The binder covered a largely helical face of the flagellar secretion chaperone FliS, from an unclassified member of the Cyanobacteriota. This surface comprised a hydrophobic patch bordered by charged side chains, together with part of the target's N-terminal segment. All structures and outcomes described here were computed predictions, and none was measured experimentally.

Target sequence: MNQYAPYVNTYKNQRVETASPETLIIMLYDGAIRFLNVAKSAQADGDIETFHNHVVKAQRIVFELMASLDMEIGGEVAGNLYRLYDYLHSQLIQADLKTNVLLLDEVQTHLRELRDSWQQAIEISKKGESASGQASDQNDSAQGSRSGNVYSA

Starting minibinder, 71 residues: MITETVFYFLLQGAILLYENSGKDDERAKHIIRALLIILGEFYEENKDSEDENIKRLIKKYEEFIEEYLNQ

Predicted starting complex, target first:
Amino acid sequence: MNQYAPYVNTYKNQRVETASPETLIIMLYDGAIRFLNVAKSAQADGDIETFHNHVVKAQRIVFELMASLDMEIGGEVAGNLYRLYDYLHSQLIQADLKTNVLLLDEVQTHLRELRDSWQQAIEISKKGESASGQASDQNDSAQGSRSGNVYSA
Amino acid sequence: MITETVFYFLLQGAILLYENSGKDDERAKHIIRALLIILGEFYEENKDSEDENIKRLIKKYEEFIEEYLNQ
Repeated sequence: MNQYAPYVNTYKNQRVETASPETLIIMLYDGAIRFLNVAKSAQADGDIETFHNHVVKAQRIVFELMASLDMEIGGEVAGNLYRLYDYLHSQLIQADLKTNVLLLDEVQTHLRELRDSWQQAIEISKKGESASGQASDQNDSAQGSRSGNVYSA
Repeated sequence: MITETVFYFLLQGAILLYENSGKDDERAKHIIRALLIILGEFYEENKDSEDENIKRLIKKYEEFIEEYLNQ
């Protein structure tokens, strides 16, 4: 199976369930990470135009994610996310100015951590939804809902 | 480059988000703009494709962009 086949199967299996906001956010992280992979490969080849263009695409995704945060509903979590996105955006600007792939690596590390955290929050939310059997167990769902990152991006 | 399947999935997501949000939903607009950055890469690489499935996707993207920009 080549690297493209998993998306075909996922699409077919998720046709009825597609377009969830949570899935779109994960795909934005993946998109930004991929643009930075292209930028790093372009820098290794001396292709400065492709490097710049793809770093800018990643910058734009991070900016839109930052601008999409609901600071009133998200509270401290949204504030922490805002500061992290602002940092990543600033690092991408510096990476572009300096043609510095080490800064891209740093940003990608944070984006992967955010992506993984978002994925975990989705999985916890699904488990909380299925644990509706015992009323006293609803306290655990509060911990699941504390992962408000599902809606803050 | 994303695949045509991923493009379809993201495009449908952007369309649904646009249709289900109010005109004043600035947060939804930001997410749609981010999605358009990813979709735009596929569009630029494939807008002259002769593959009928890709041509159909490209046409749907163009229709969405025209509607989105005129709102």

Each round applied edits to the baseline, meaning the best binder design up to that point.

Round 1 combined H30R and E41V in helix 2. Binder His30 had hydrogen-bonded to target Glu64, while binder Glu41 had formed a salt bridge with target Arg34 and rested against target Phe35. The variant was likely a far poorer binder than the baseline. It had no reliable placement on the target, possibly because polar contacts at both ends of the interface were disturbed together.

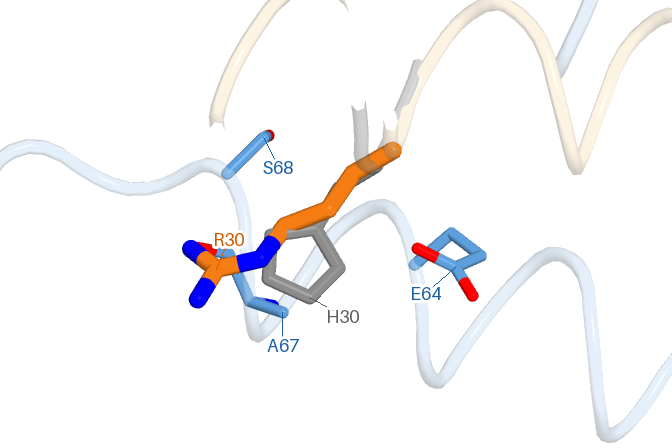
H30R is shown near target Glu64, Ala67 and Ser68, with the old side chain gray, the new one orange and target residues blue. Only one of the repeated predictions is pictured each time, with dashes for its possible hydrogen bonds; the text goes by what most predictions agree on, which may be fewer bonds.

Round 2 introduced R27L and R33A, replacing helix 2 arginines that had formed salt bridges with target Asp70 and Glu64, respectively. The predicted change in binding was a large decrease. No dependable complex emerged, suggesting that this acidic edge of the site favored a positive partner at one or both positions.

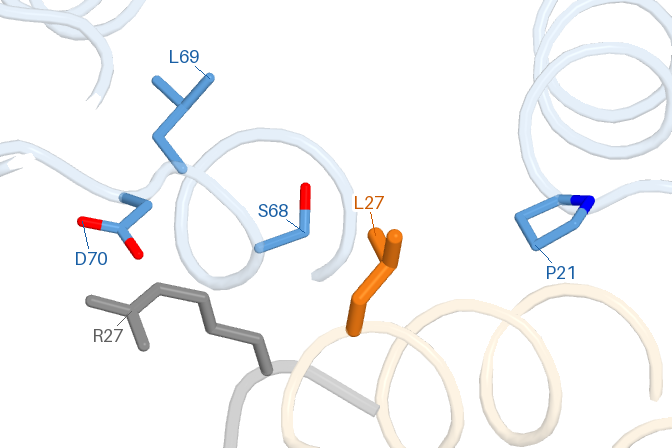
R27L is shown with target Pro21, Ser68, Leu69 and Asp70.

Round 3 paired M1D with F9T. The binder's N-terminal Met1 had grazed target Arg34, and its Phe9, in helix 1, had lain against target Thr18. Predicted binding strength seemed far higher than for the baseline, and both edits were carried forward. The binder shifted, setting its Thr9 against target Met27 and letting its Glu41 hydrogen-bond to target His54. Binder Asp1 remained marginal to the interface. A smaller side chain at position 9 may have allowed better seating, although the added negative charge near target Arg34 could also have helped.

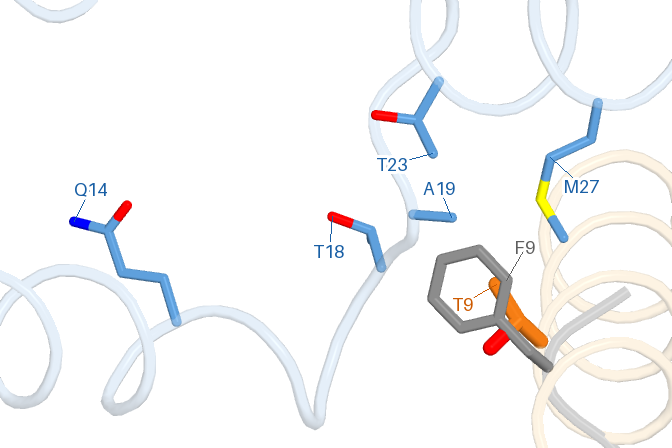
F9T is shown with target Thr18, Ala19, Thr23 and Met27.

Round 4 applied A34K and I37A to helix 2. Binder Ala34 had sat against target Leu28 and Glu64, and binder Ile37 among target Phe35, Lys57, Arg60 and Ile61. These edits likely made a much weaker binder than the baseline. The bound orientation became uncertain. Lysine probably crowded a tight space, while alanine would have removed much of the isoleucine's nonpolar surface.

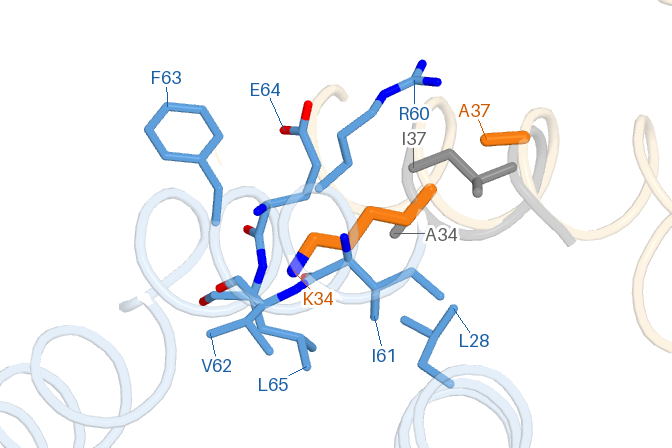
A34K and I37A are laid onto the earlier pose beside target Leu28, Arg60, Ile61 and Glu64.

Round 5 tested R27Q and I37Y, altering the binder arginine paired with target Asp70 and the binder isoleucine beside target Phe35 and Ile61. A large decrease in binding was computed, and the variant could not be placed with confidence. Glutamine lacked the charge for a salt bridge, and tyrosine may have been too bulky for the isoleucine's niche.

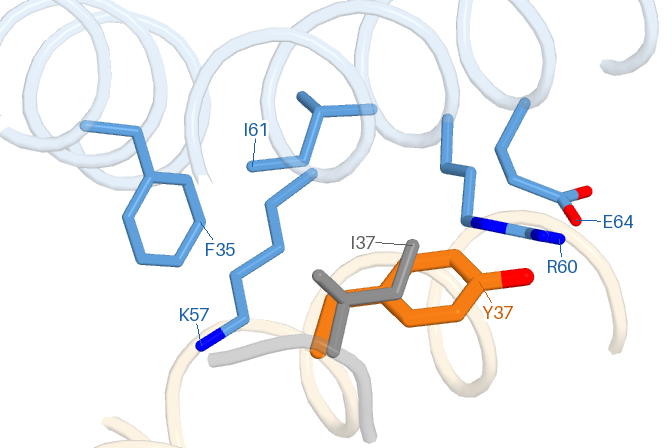
I37Y is shown with target Phe35, Lys57, Arg60 and Ile61.

Round 6 brought together G13P, L17I and R33E. In binder helix 1, Gly13 had brushed target Leu24 and Leu17 had lacked a steady partner; binder Arg33 had paired with target Glu64. Modelled binding appeared far weaker than for the baseline, with no well-defined complex. Proline may have distorted helix 1, and the new glutamate may have repelled target Glu64.

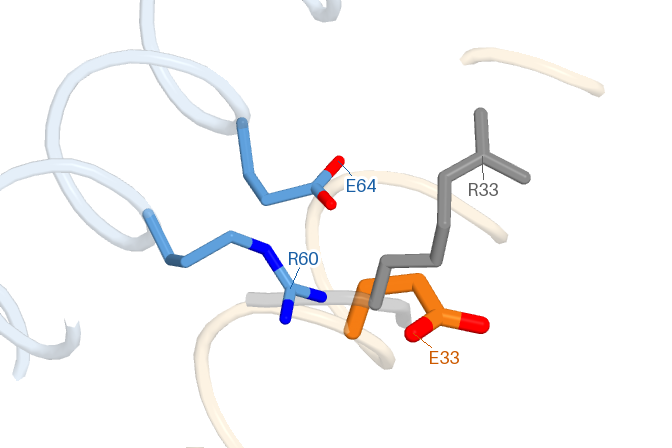
R33E is shown with target Arg60 and Glu64.

Round 7 made the helix 2 edits L35A and E41D. Binder Leu35 had contacted target Leu24 and Leu28, while binder Glu41 had engaged target Arg34, Phe35 and His54. The result was likely a better binder and became the baseline. In a shifted pose, binder Ala35 only skimmed target Leu28, and binder Asp41 stayed against target Phe35 while forming a salt bridge with target Lys57. Binder Arg33 lost its bridge to target Glu64. The shorter side chains may have let the helix settle more favorably, but their contributions could not be separated.

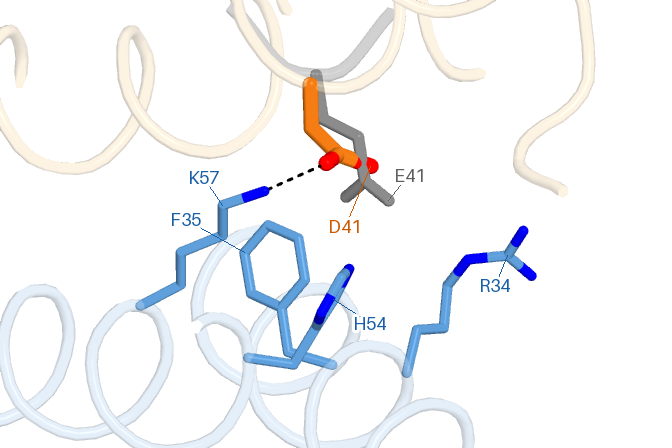
E41D is shown with target Arg34, Phe35, His54 and Lys57.

Round 8 combined G13F, R27H and I37D. Binder Gly13 had lightly touched target Ala19 and Leu24. Binder Arg27 had bridged to target Asp70 and hydrogen-bonded to the backbone of target Leu69, and binder Ile37 had retained its niche beside target Phe35. The predicted effect on binding was a steep decrease, and no credible arrangement was found. Burying aspartate in a partly hydrophobic site, shortening the reach of position 27 and adding bulk at position 13 were all plausible causes.

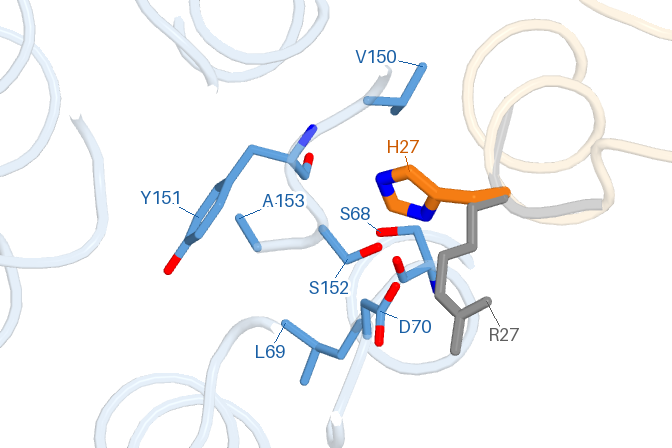
R27H is laid onto the earlier pose near target Ser68, Leu69, Asp70 and Tyr151.

Round 9 introduced L17I, I31V and A34G. Binder Leu17 and Ile31 had both met target Leu24, the latter also touching target Ser68, and binder Ala34 had adjoined target Leu28 and Glu64. Expected binding strength was far below that of the baseline. The binder moved, with its Ile17 against target Pro21 and Leu24, its Val31 against target Leu24 and Ile25, and its Gly34 making only faint contact. Trimming helix 2 probably loosened the packing, and glycine may also have destabilized the helix.

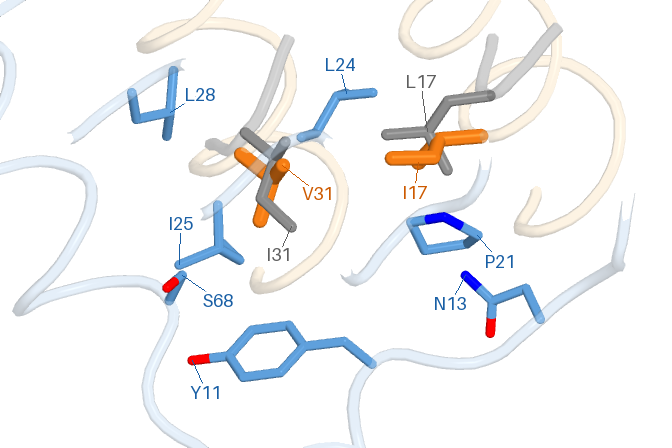
I31V and L17I are shown with target Pro21, Leu24, Ile25, Leu28 and Ser68.

Round 10 tested A14E, R27F and D41F. Binder Ala14, in helix 1, had just reached target Leu24, while binder Arg27 and Asp41 had paired with target Asp70 and Lys57, respectively. This variant likely bound far more poorly than the baseline. Binder Glu14 made little contact, binder Phe27 met target Pro21, Ile25, Ser68 and Tyr151, and binder Phe41 met target Phe35, His54 and Lys57. Aromatic packing apparently did not compensate for the lost charge pairing.

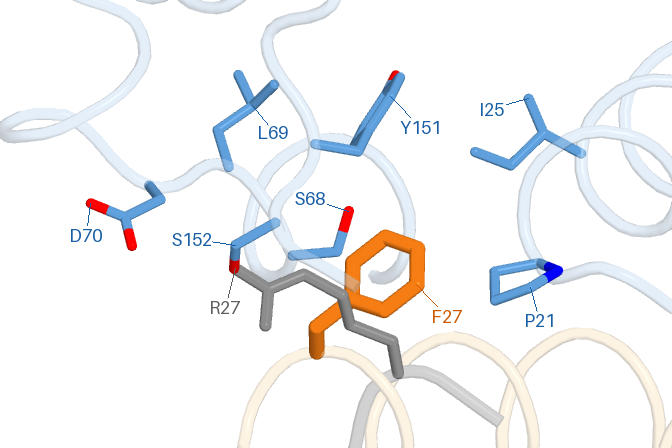
R27F is shown with target Pro21, Ile25, Ser68, Asp70 and Tyr151.

Round 11 paired L16F with R27E. Binder Leu16, in helix 1, had grazed target Val16 and Ala19, and binder Arg27 had engaged target Ser68, Leu69 and Asp70. The computed change in binding was a large decrease. Binder Phe16 stayed peripheral, whereas binder Glu27 still touched target Ser68 but put negative charge beside target Asp70. Turning attraction into repulsion was the likeliest explanation.

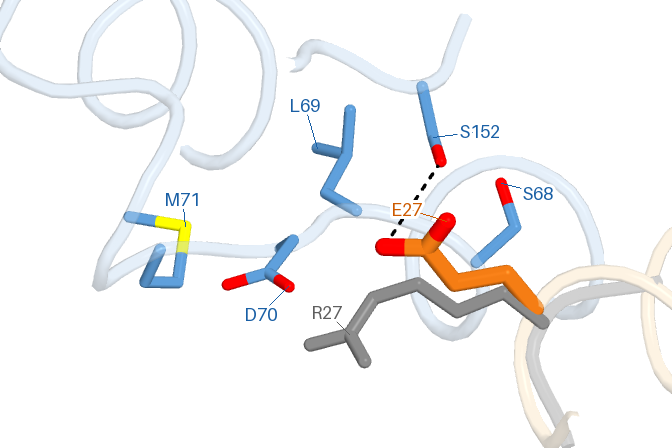
R27E is shown with target Ser68, Leu69, Asp70 and Met71.

Round 12 applied A14Y and D41T, changing the binder alanine near target Leu24 and the binder aspartate paired with target Lys57. Predicted binding seemed much weaker than for the baseline, and the binder's position was unresolved. Threonine could not preserve the salt bridge, and tyrosine may have lacked room.

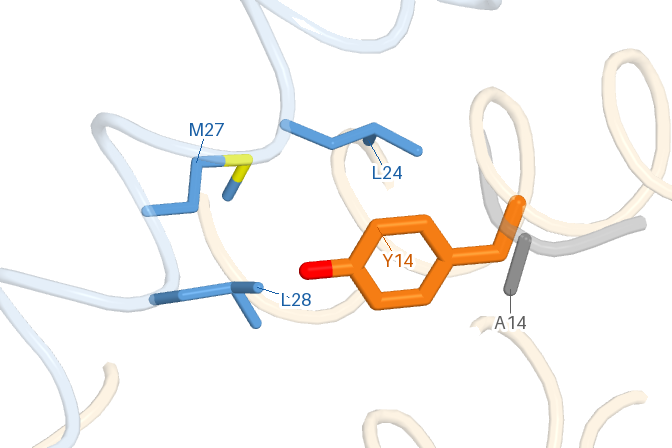
A14Y is laid onto the earlier pose beside target Leu24, Met27 and Leu28.

Round 13 made the edits V6T and A34S. Binder Val6, in helix 1, had rested on target Met27, and binder Ala34 on target Leu28 and Glu64. The pair likely gave a far poorer binder than the baseline. Binder Thr6 scarcely reached target Met27, and binder Ser34 retained only target Leu28, although binder Arg33 regained its bridge to target Glu64. A hydroxyl beside the target's leucine may have been costly, consistent with a preference for alanine at position 34.

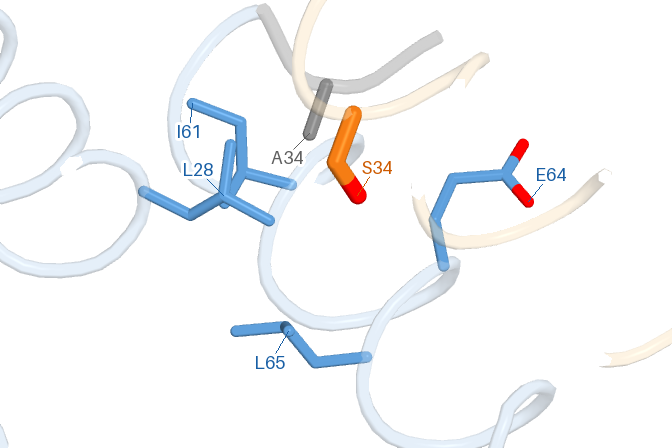
A34S is shown with target Leu28, Ile61, Glu64 and Leu65.

Round 14 combined V6E, T9Q and E67K. Binder Val6 and Thr9 had both contacted target Met27, while binder Glu67, in helix 3, had no persistent target contact. An increase in binding was predicted, and all three edits entered the baseline. Binder Glu6 formed a salt bridge with target Arg34. Binder Gln9 lay against target Val16, Ala19 and Met27 and hydrogen-bonded to the backbone of target Glu17. Binder Glu4 also gained a bridge to target Lys12, and binder Thr5 and Tyr8 met target Val16. Since binder Lys67 stayed unengaged, the longer polar side chains on helix 1 were the more probable source of the gain.

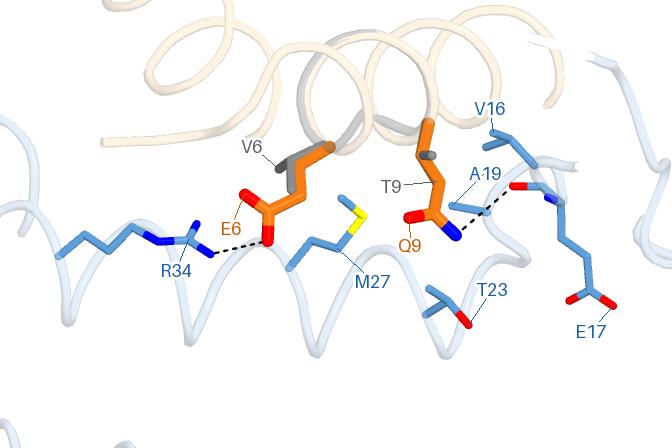
T9Q and V6E are shown near target Val16, Glu17, Met27 and Arg34, with the earlier binder laid onto the variant's pose.

Round 15 introduced D24S and E50K in binder loops and I65V in helix 3, at positions without steady target contact. Modelled binding strength seemed level with the baseline, which was retained. The replacements likewise stayed off the interface, which probably explained their small combined effect.

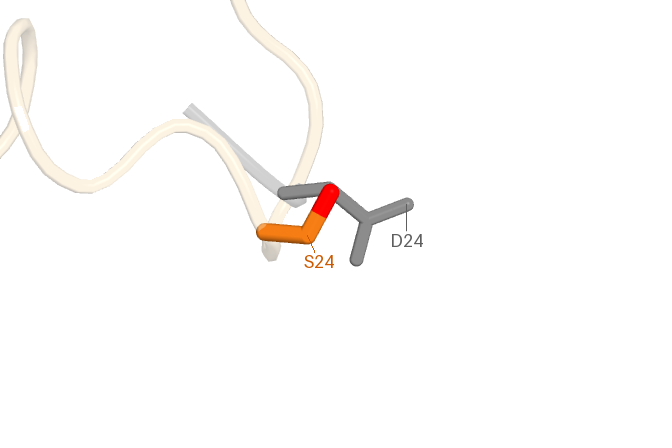
D24S is shown with no target residue close enough to be drawn.

Round 16 tested E6I and L17M. Binder Glu6 had paired with target Arg34, and binder Leu17 had touched target Leu24. The variant was likely a poorer binder than the baseline. Binder Ile6 met target Met27, and binder Met17 reached target Pro21 and Leu24, but the pose shifted and the links to target Lys12 and the target Glu17 backbone disappeared. The salt bridge at position 6 may have helped hold helix 1 in register.

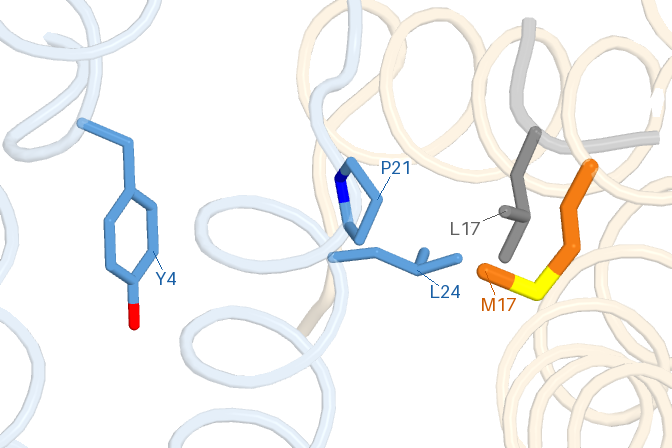
L17M is shown with target Tyr4, Pro21 and Leu24.

Round 17 paired E4D with Q9I. Binder Glu4 had hydrogen-bonded to target Tyr11 and bridged to target Lys12, and binder Gln9 had bonded to the target Glu17 backbone. The predicted change in binding was a decrease. Binder Asp4 found no steady partner, binder Ile9 kept only target Met27, and binder Thr5 and Tyr8 left target Val16. Aspartate was probably too short, and the isoleucine side chain could not replace glutamine's hydrogen bond.

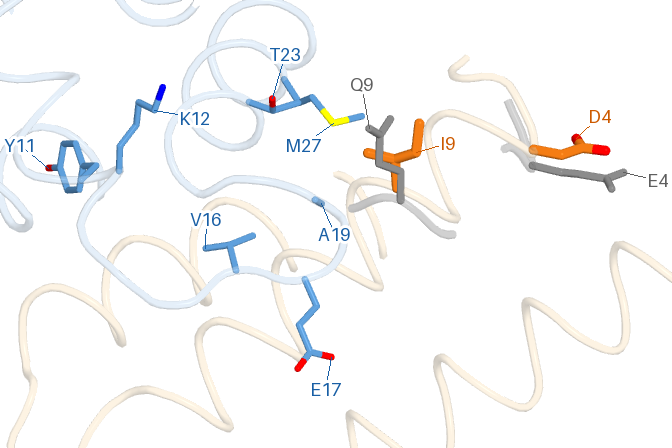
Q9I and E4D are shown with target Tyr11, Lys12, Val16, Glu17 and Met27.

Round 18 applied L10K and G40S. Binder Leu10, in helix 1, had lain against target Met27, while binder Gly40, in helix 2, had no stable target contact. Computed binding strength appeared far lower than for the baseline. Binder Lys10 touched target Thr23 and Met27, binder Ser40 remained unengaged, and the shifted binder lost its salt bridges to target Lys12 and Arg34, though it regained one to target Glu64. A charge against the hydrophobic patch may have displaced helix 1.

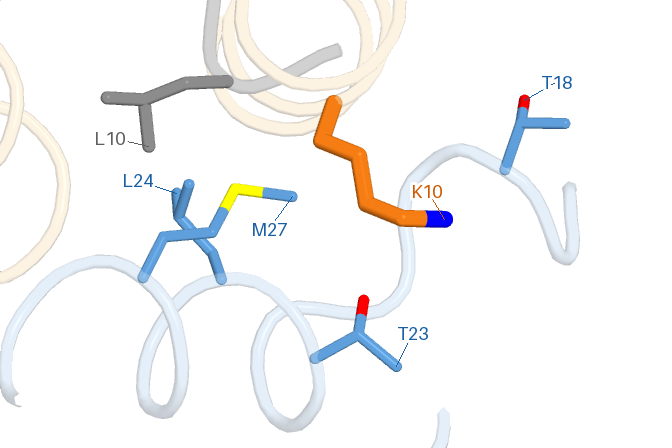
L10K is shown with target Thr18, Thr23, Leu24 and Met27.

The best design overall came from round 14 and differed from the start by M1D, V6E, F9Q, L35A, E41D and E67K. It was predicted to bind far better than the starting design, with a confidently modelled interface.

Final sequence: DITETEFYQLLQGAILLYENSGKDDERAKHIIRAALIILGDFYEENKDSEDENIKRLIKKYEEFIEKYLNQ

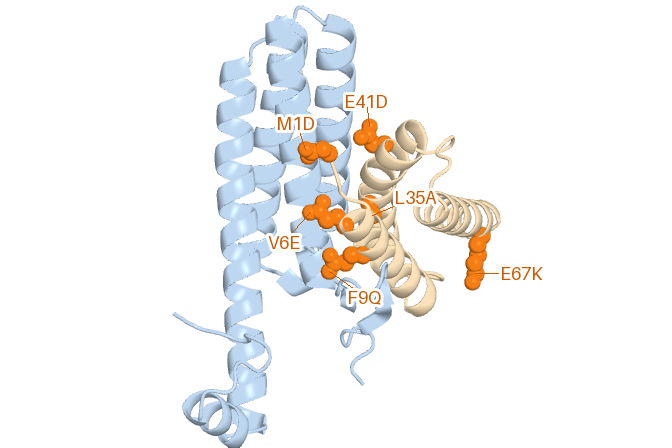
The final complex is shown with the target pale blue, the binder pale orange and side chains that differ from the start as orange spheres.

Because no edit was tested alone, the preferences of individual positions remained inferences. On binder helix 2, the predictions favored a closely fitted nonpolar face of Ile31, Ala34, Ile37 and the unedited Ile38, covering target Leu28, Phe35 and Ile61, with a small alanine accepted at binder position 35. Polar contacts flanked this face: binder Arg27 with target Asp70, binder His30 with target Glu64, and binder Asp41 with target Lys57. On helix 1, the predictions favored hydrophobic binder Leu10 against target Met27, alongside long polar side chains, with binder Glu4 and Glu6 reaching target Lys12 and Arg34 and binder Gln9 reaching the target Glu17 backbone.

The predictions disfavored variants that replaced binder Arg27, removed the acid at position 41, changed the size or polarity of binder Ala34 or Ile37, or placed a charge at position 10. They also argued against trading the binder's salt bridges and hydrogen bonds for hydrophobic contact at the margins of the site.